# Designing a minibinder for a Cannabis sativa DNA-directed RNA polymerase subunit

Target sequence: MFFHIVLERNIQLHPRHFGRSLRDNIVSKLMKDVEGTCSGRHGFVVAITGIEEIGKGLIRDGTGFVTFPVKYQCVVFRPFKGEILEAVVSMVNKMGFFAEAGPVQIFVSNHLIPDDMEFQSGDMPNYTTSDGSVKIQKDSEVRLKIIGTRVDATEIFCIGTIKDDFLGVINDPSAT

Starting binder sequence: QKKRFSKKMQKALNYFVRLLRKGFDSSTRKKAIKKLRKLQKKKFSKSIVKFLYELFFFLFYLFQ

Every structure and outcome here is a computed prediction, and no affinity has been measured.

## Alanine in place of Phe51, tryptophan in place of Leu62

What happens when the binder's third helix gets a smaller side chain at 51 and a larger one at 62? The pair is predicted to be strongly deleterious, so the starting binder remains the working design. Phe51 lies against the target's Phe2, Val46, Phe77, Gly102 and Pro103, while Leu62 touches target His4. The variant cannot be placed reliably. Alanine probably leaves a broad nonpolar patch uncovered, though tryptophan may contribute too.

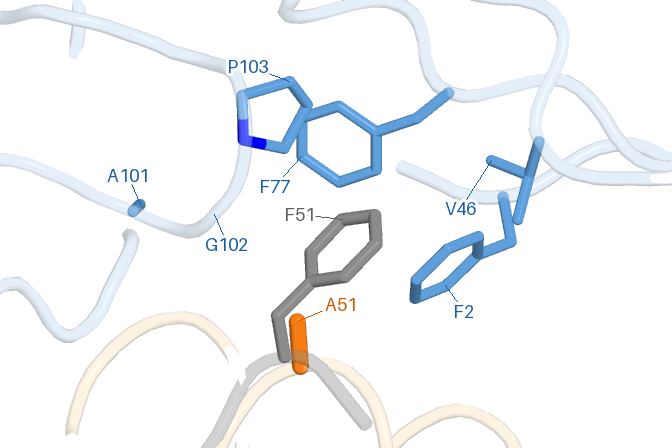
Alanine in place of Phe51, overlaid on the earlier pose, with the old side chain gray, the new one orange and target residues including Phe2, Val46 and Phe77 blue. In every panel, a dashed line is a polar contact in that particular model; a bond that most other predictions lack is treated as absent in the text.

## Leucine in place of Phe5

Can leucine stand in for a ring in the binder's opening loop? Predicted binding is much weaker. Phe5 rests on target Phe44 and Pro103, and with leucine the model finds no convincing complex. A flat aromatic face may suit those two rings better than a branched side chain does.

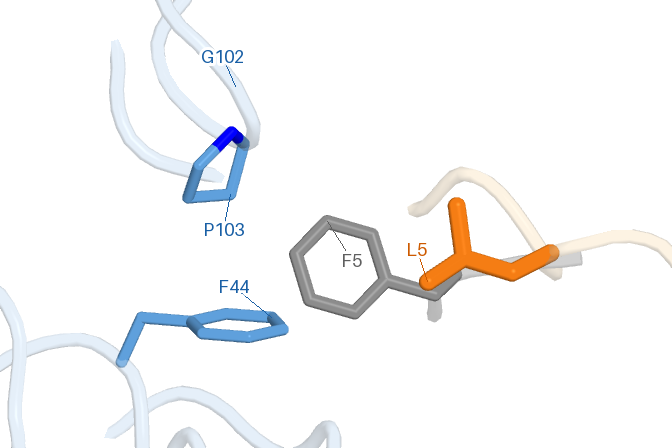
Leucine in place of Phe5, overlaid on the earlier pose near target Phe44, Gly102 and Pro103.

## Methionine in place of Phe51

How does a flexible nonpolar side chain fare at 51? This change is predicted to be deleterious. Methionine keeps target Phe2, Phe77 and Gly102 and adds Ala101, but loses Val46 and Pro103. The binder shifts, and its Ser45 and Lys46 form hydrogen bonds with target Glu141. These apparently fail to make up for the ring's fit across the patch.

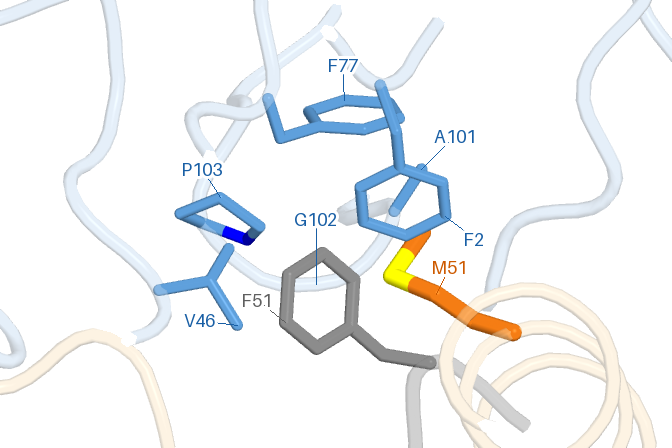
Methionine in place of Phe51, with target Phe2, Val46, Phe77 and Ala101 to Pro103.

## Alanine in place of Val17, tyrosine in place of Leu59

What follows from trimming a residue in the first helix and enlarging one in the third? The variant has weaker predicted binding. Val17 sits against target Ala47, and Leu59 only grazes target Thr49 and Val75. No dependable pose emerges after the changes. Lost packing at 17 or crowding at 59 could be responsible.

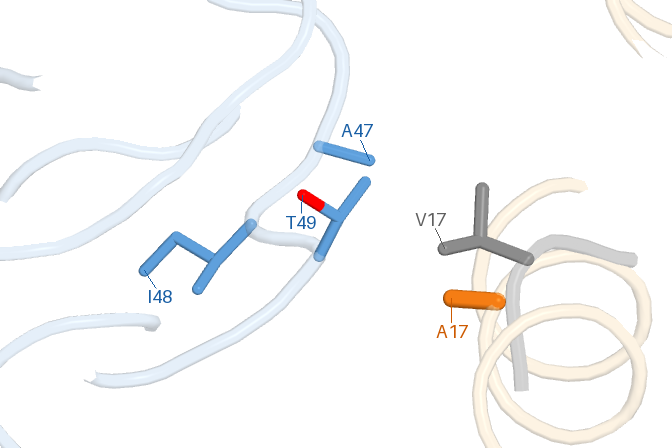
Alanine in place of Val17, overlaid on the earlier pose near target Ala47, Ile48 and Thr49.

## Tyrosine in place of Phe5

Does position 5 accept a ring that carries a hydroxyl? Tyrosine is predicted to be deleterious. The pose changes, and the residue leaves target Phe44 and Pro103 for Phe2, Phe3, His4 and Val75, the patch that binder Phe58 occupies in the working design. Together with the leucine result, this suggests that the original site prefers an aromatic ring without a polar tip.

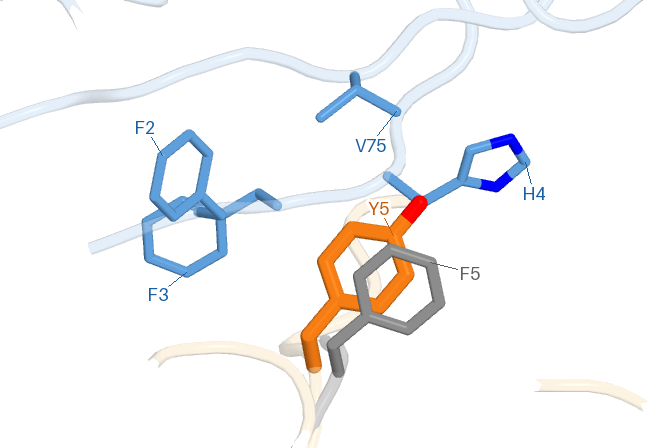
Tyrosine in place of Phe5 near target Phe2, Phe3, His4 and Val75, with the old binder overlaid on the new pose.

## Glutamine in place of Leu55

What does an amide do midway along the third helix? Predicted binding becomes far weaker. Leu55 contacts target Phe2 and Val46, as Phe51 does, and the glutamine variant has no trustworthy placement. Those greasy side chains offer an amide no hydrogen bonds, so burying one here is probably costly.

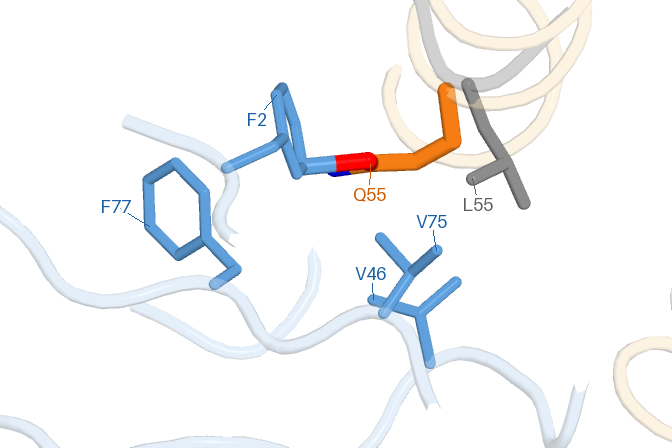
Glutamine in place of Leu55, with target Phe2, Val46, Val75 and Phe77.

## Methionine in place of Phe58

Can methionine do the job of the ring a turn farther along? The change is predicted to be strongly deleterious. Phe58 covers target Phe2, Phe3, His4 and Val75, all on strands, whereas the variant's position on the target is uncertain. A narrow, flexible chain likely covers this surface less well than a rigid ring.

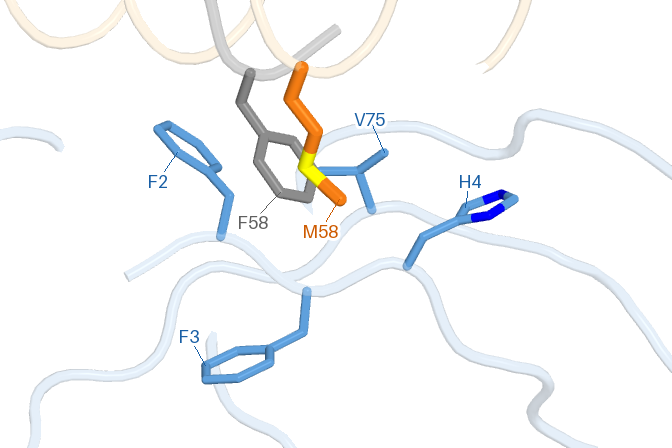
Methionine in place of Phe58, with target Phe2, Phe3, His4 and Val75.

## Isoleucine in place of both Gln10 and Phe58

How do two isoleucines fare, in the first and third helices? Together they give much weaker predicted binding. Gln10 only brushes target Glu35 and Gly36, while Phe58 is well engaged, and the new complex cannot be modelled with confidence. The methionine result makes loss of the ring the likelier cause, but the change at 10 may also matter.

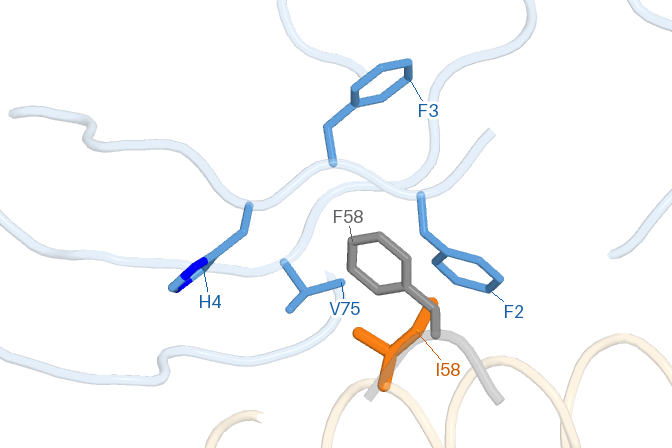
Isoleucine in place of Phe58, with target Phe2, Phe3, His4 and Val75.

## Leucine in place of Phe5, lysine in place of Ser47

What if leucine at 5 comes with a positive charge in the third helix? This combination is predicted to be highly deleterious. Phe5 normally meets target Phe44 and Pro103, and Ser47 meets target Val88, but the variant settles into no reliable pose. Leucine alone has a similar effect, so we learn only that lysine does not rescue it.

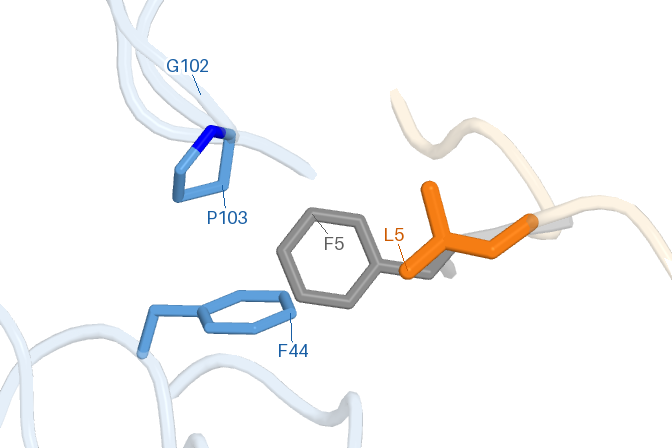
Leucine in place of Phe5, overlaid on the earlier pose beside target Phe44, Gly102 and Pro103.

## Asparagine in place of both Lys2 and Leu13

What do short amides bring to the opening loop and first helix? Predicted binding is stronger, and this variant becomes the working design. Lys2 hardly reaches target Ala153 and Thr154, whereas Asn2 hydrogen-bonds to target Glu155. Asn13 keeps leucine's contact with target Val46, adds Phe44 and hydrogen-bonds to the Val46 backbone.

The pose also shifts, bringing binder Phe5 against target Glu100 and binder Met9 against target Phe44 and Pro103. An amide can plausibly sit near nonpolar residues when a strand's backbone offers it a partner, although neither change can be credited separately.

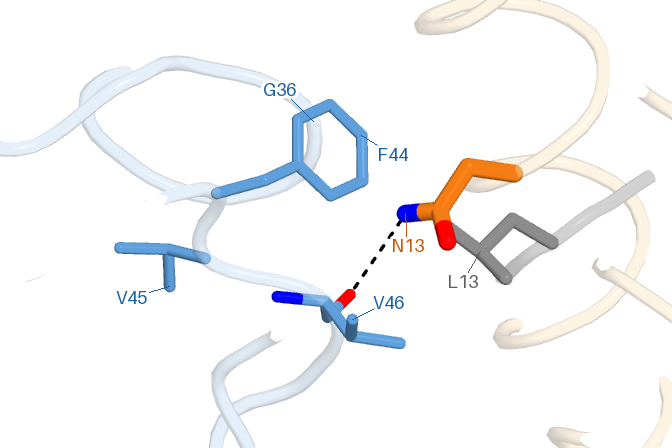
Asparagine in place of Leu13, with target Gly36, Phe44, Val45 and Val46.

## Leucine in place of Phe58

Is leucine enough at position 58? Its effect is predicted to be deleterious. In the current pose Phe58 touches target Phe2 and Val75, but leucine reaches only Phe2. Binder Leu62 also loses its contact with target His4. All the nonaromatic replacements here are consistent with a need for the ring's breadth.

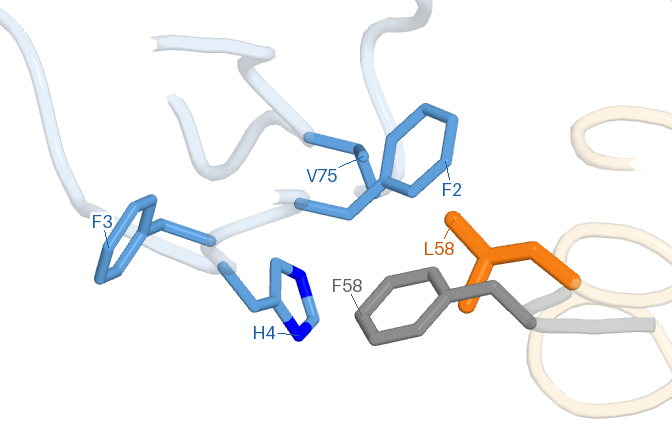
Leucine in place of Phe58, with target Phe2, Phe3, His4 and Val75.

## Glutamine in place of Asn2, arginine in place of Asn14

What comes of lengthening two polar side chains? The variant is predicted to bind more weakly. Gln2 retains the hydrogen bond to target Glu155 and adds contact with target Gln105. In the first helix, Asn14 lies against target Glu35 and bonds to the backbone of Glu35 and Gly36; arginine gives up that packing and bonds to the backbone of Lys32 and Glu35. Binder Gln10 switches its backbone partner from target Glu35 to Gly36. Shorter side chains may fit more snugly, but these rearrangements do not clearly explain the outcome.

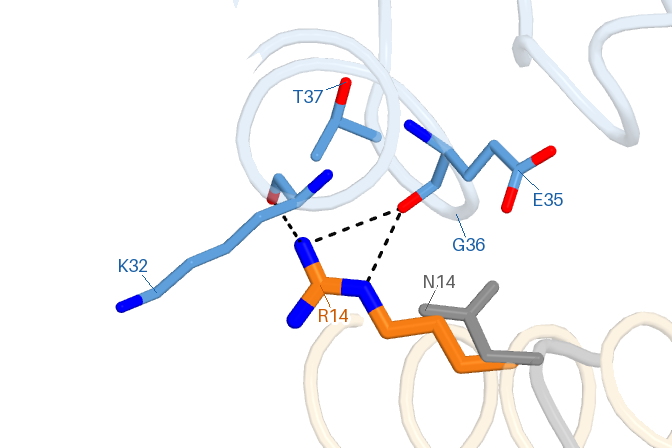
Arginine in place of Asn14, with target Lys32, Glu35, Gly36 and Thr37.

## Alanine in place of Leu62

How much does the leucine near the binder's end matter? Replacing it is predicted to be neutral, and the working design keeps Leu62. Leucine touches target His4, while alanine makes no lasting contact with the target. This peripheral contact seems to contribute little.

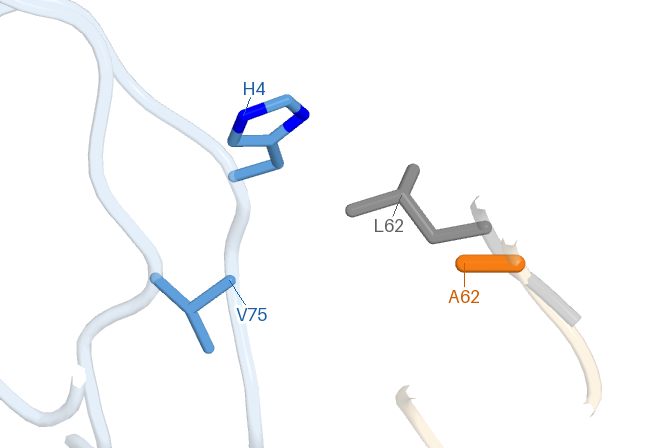
Alanine in place of Leu62, with target His4 and Val75.

## Valine in place of Phe56

What is the effect of a smaller side chain at 56, in the third helix? The change is predicted to be beneficial and joins the working design. Neither phenylalanine nor valine touches the target consistently, so the contacts offer no explanation. An effect on the binder's own packing is possible.

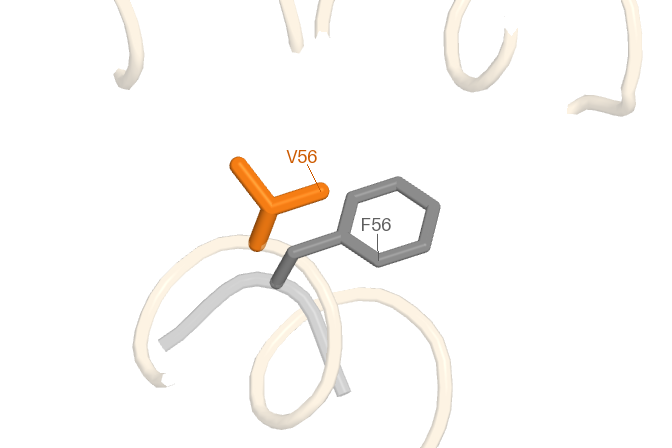
Valine in place of Phe56, with no target residue near enough to be drawn.

## Leucine in place of Arg21, asparagine in place of Leu55

What if a charged position turns nonpolar and a nonpolar one turns polar? Predicted binding is much weaker. Arg21, in the first helix, lies against target Met31, forms a salt bridge with Glu35 and hydrogen-bonds to the Ile48 backbone. Leu55 covers target Phe2 and Val46. The variant yields no credible pose. Leucine cannot make arginine's polar bonds, and asparagine at 55 probably shares glutamine's difficulty there, so either change could be responsible.

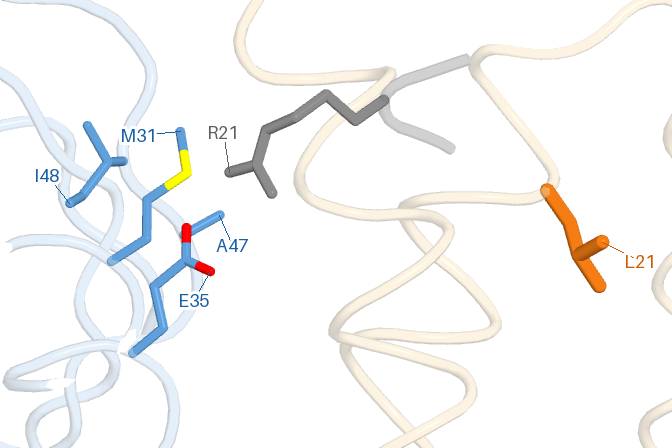
Leucine in place of Arg21, overlaid on the earlier pose near target Met31, Glu35, Ala47 and Ile48.

## Leucine in place of Gln10, alanine in place of Glu54

How does the binder respond to losing a polar group from each of its contacting helices? The pair is predicted to be strongly deleterious. Leu10 still touches target Gly36 but cannot make glutamine's hydrogen bond to the Glu35 backbone. Ala54, like the glutamate, contacts target Phe2.

As the pose shifts, binder Asn14 loses its bond and packing with target Glu35, and binder Phe5 trades target Glu100 for Phe44 and Pro103. Disrupted bonding around Glu35 is a plausible cause, though the alanine's share is unknown.

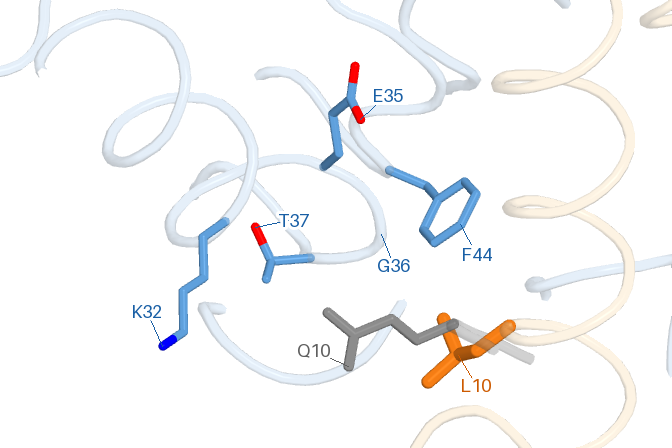
Leucine in place of Gln10, with target Lys32, Glu35, Gly36, Thr37 and Phe44.

## Arginine in place of Lys50

Does it matter which basic residue occupies position 50 of the third helix? Predicted binding is about the same, and lysine stays. Both side chains form salt bridges with target Glu86 and Glu141, although arginine lacks lysine's additional packing against Glu141. The positive charge appears to matter more than the shape carrying it.

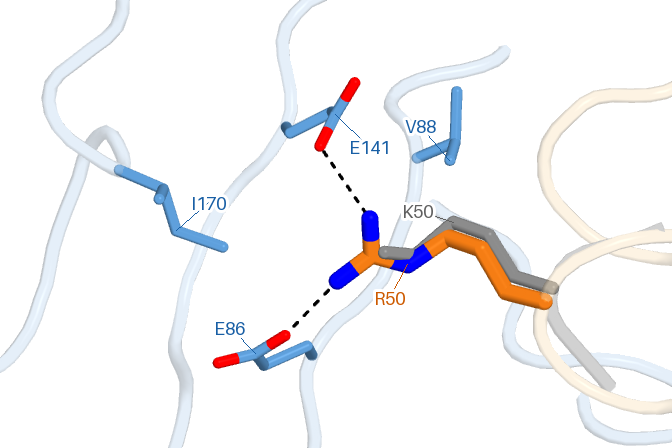
Arginine in place of Lys50, with target Glu86, Val88, Glu141 and Ile170.

## Leucine in place of Val17

What does one more carbon do at position 17? Leucine is predicted to be beneficial and is carried forward. Valine touches target Val46 and Ala47, whereas leucine touches Glu35 and Ala47.

The binder shifts, and its opening loop gains contacts: Asn2 meets target Thr154 and bonds to the Cys38 backbone, while Lys3 forms a backbone-to-backbone bond with Cys38. Binder Phe5, Met9 and Gln10 lose contacts with target Glu100, Phe44 and Gly36, respectively. Leucine's reach and its greater liking for helices may help seat the binder this way.

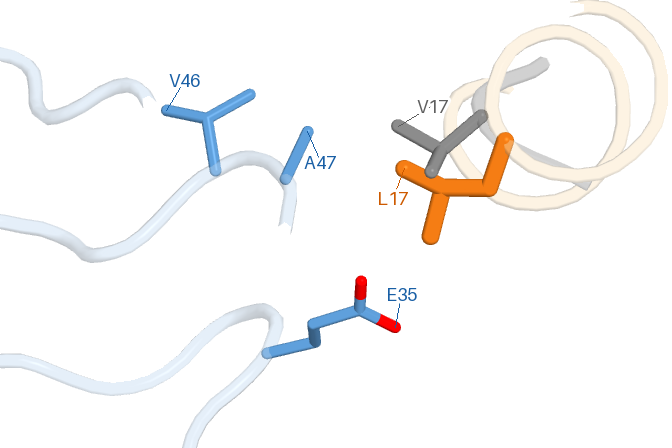
Leucine in place of Val17, with target Glu35, Val46 and Ala47.

## Histidine in place of Arg4

Can a shorter, mostly uncharged side chain serve at position 4 of the loop? It gives far weaker predicted binding. Arg4 rests on target Thr37, while histidine merely skims target Thr154. In the shifted pose, binder Asn2 and Lys3 lose their bonds to target Cys38, and Asn2 loses its packing on Thr154. Binder Lys50 gains packing against target Glu86, apparently to little effect. Arginine may help hold the loop along the target's strand.

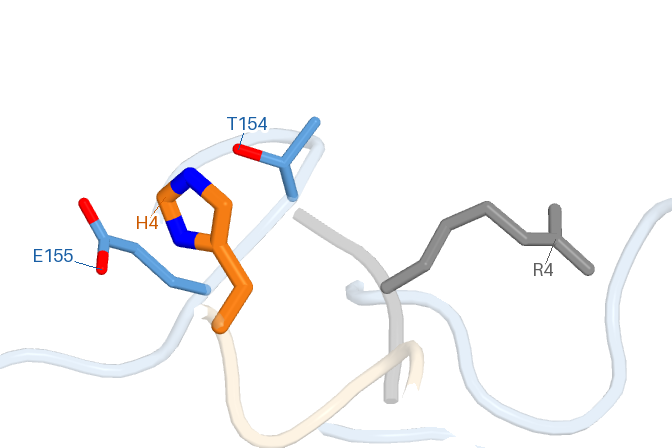
Histidine in place of Arg4 near target Thr154 and Glu155, with the old binder overlaid on the new pose.

## The final design and what the target favors

The best design overall carries asparagine in place of Lys2 and Leu13, leucine in place of Val17 and valine in place of Phe56. Its interface is modelled with confidence, and its predicted binding is much stronger than the starting binder's.

Final binder sequence: QNKRFSKKMQKANNYFLRLLRKGFDSSTRKKAIKKLRKLQKKKFSKSIVKFLYELVFFLFYLFQ

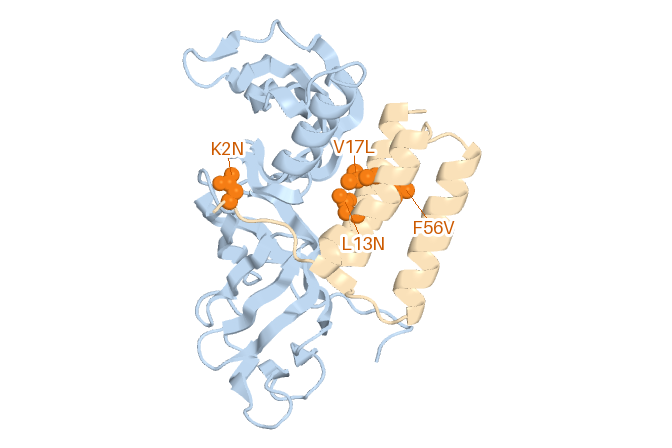
The final complex, with the target pale blue, the binder pale orange and side chains that differ from the start shown as orange spheres.

The predictions favor a nonpolar core on the binder's third helix. Phe51, Leu55 and Phe58 surround target Phe2 and extend to Val46, Phe77 and Val75. Binder Phe5 adds another ring against target Phe44 and Pro103. Nearby, either lysine or arginine at binder position 50 suits target Glu86 and Glu141.

On the first helix, they favor leucine at 17 against target Ala47, flanked by polar side chains with definite partners. Asn13 bonds to the target's Val46 backbone, and Arg21 pairs with target Glu35. Keeping Gln10 and Asn14 also looks prudent, although the evidence for all four polar positions comes from paired changes. In the opening loop, the models favor Arg4 against target Thr37, with Asn2 and Lys3 bonding to the backbone at target Cys38, Ala153 and Thr154.

Binder position 62 tolerates alanine, and valine is preferred to phenylalanine at 56 for reasons the interface does not reveal. The predictions argue against nonaromatic side chains at 5, 51 and 58, tyrosine at 5, an amide at 55 and histidine at 4.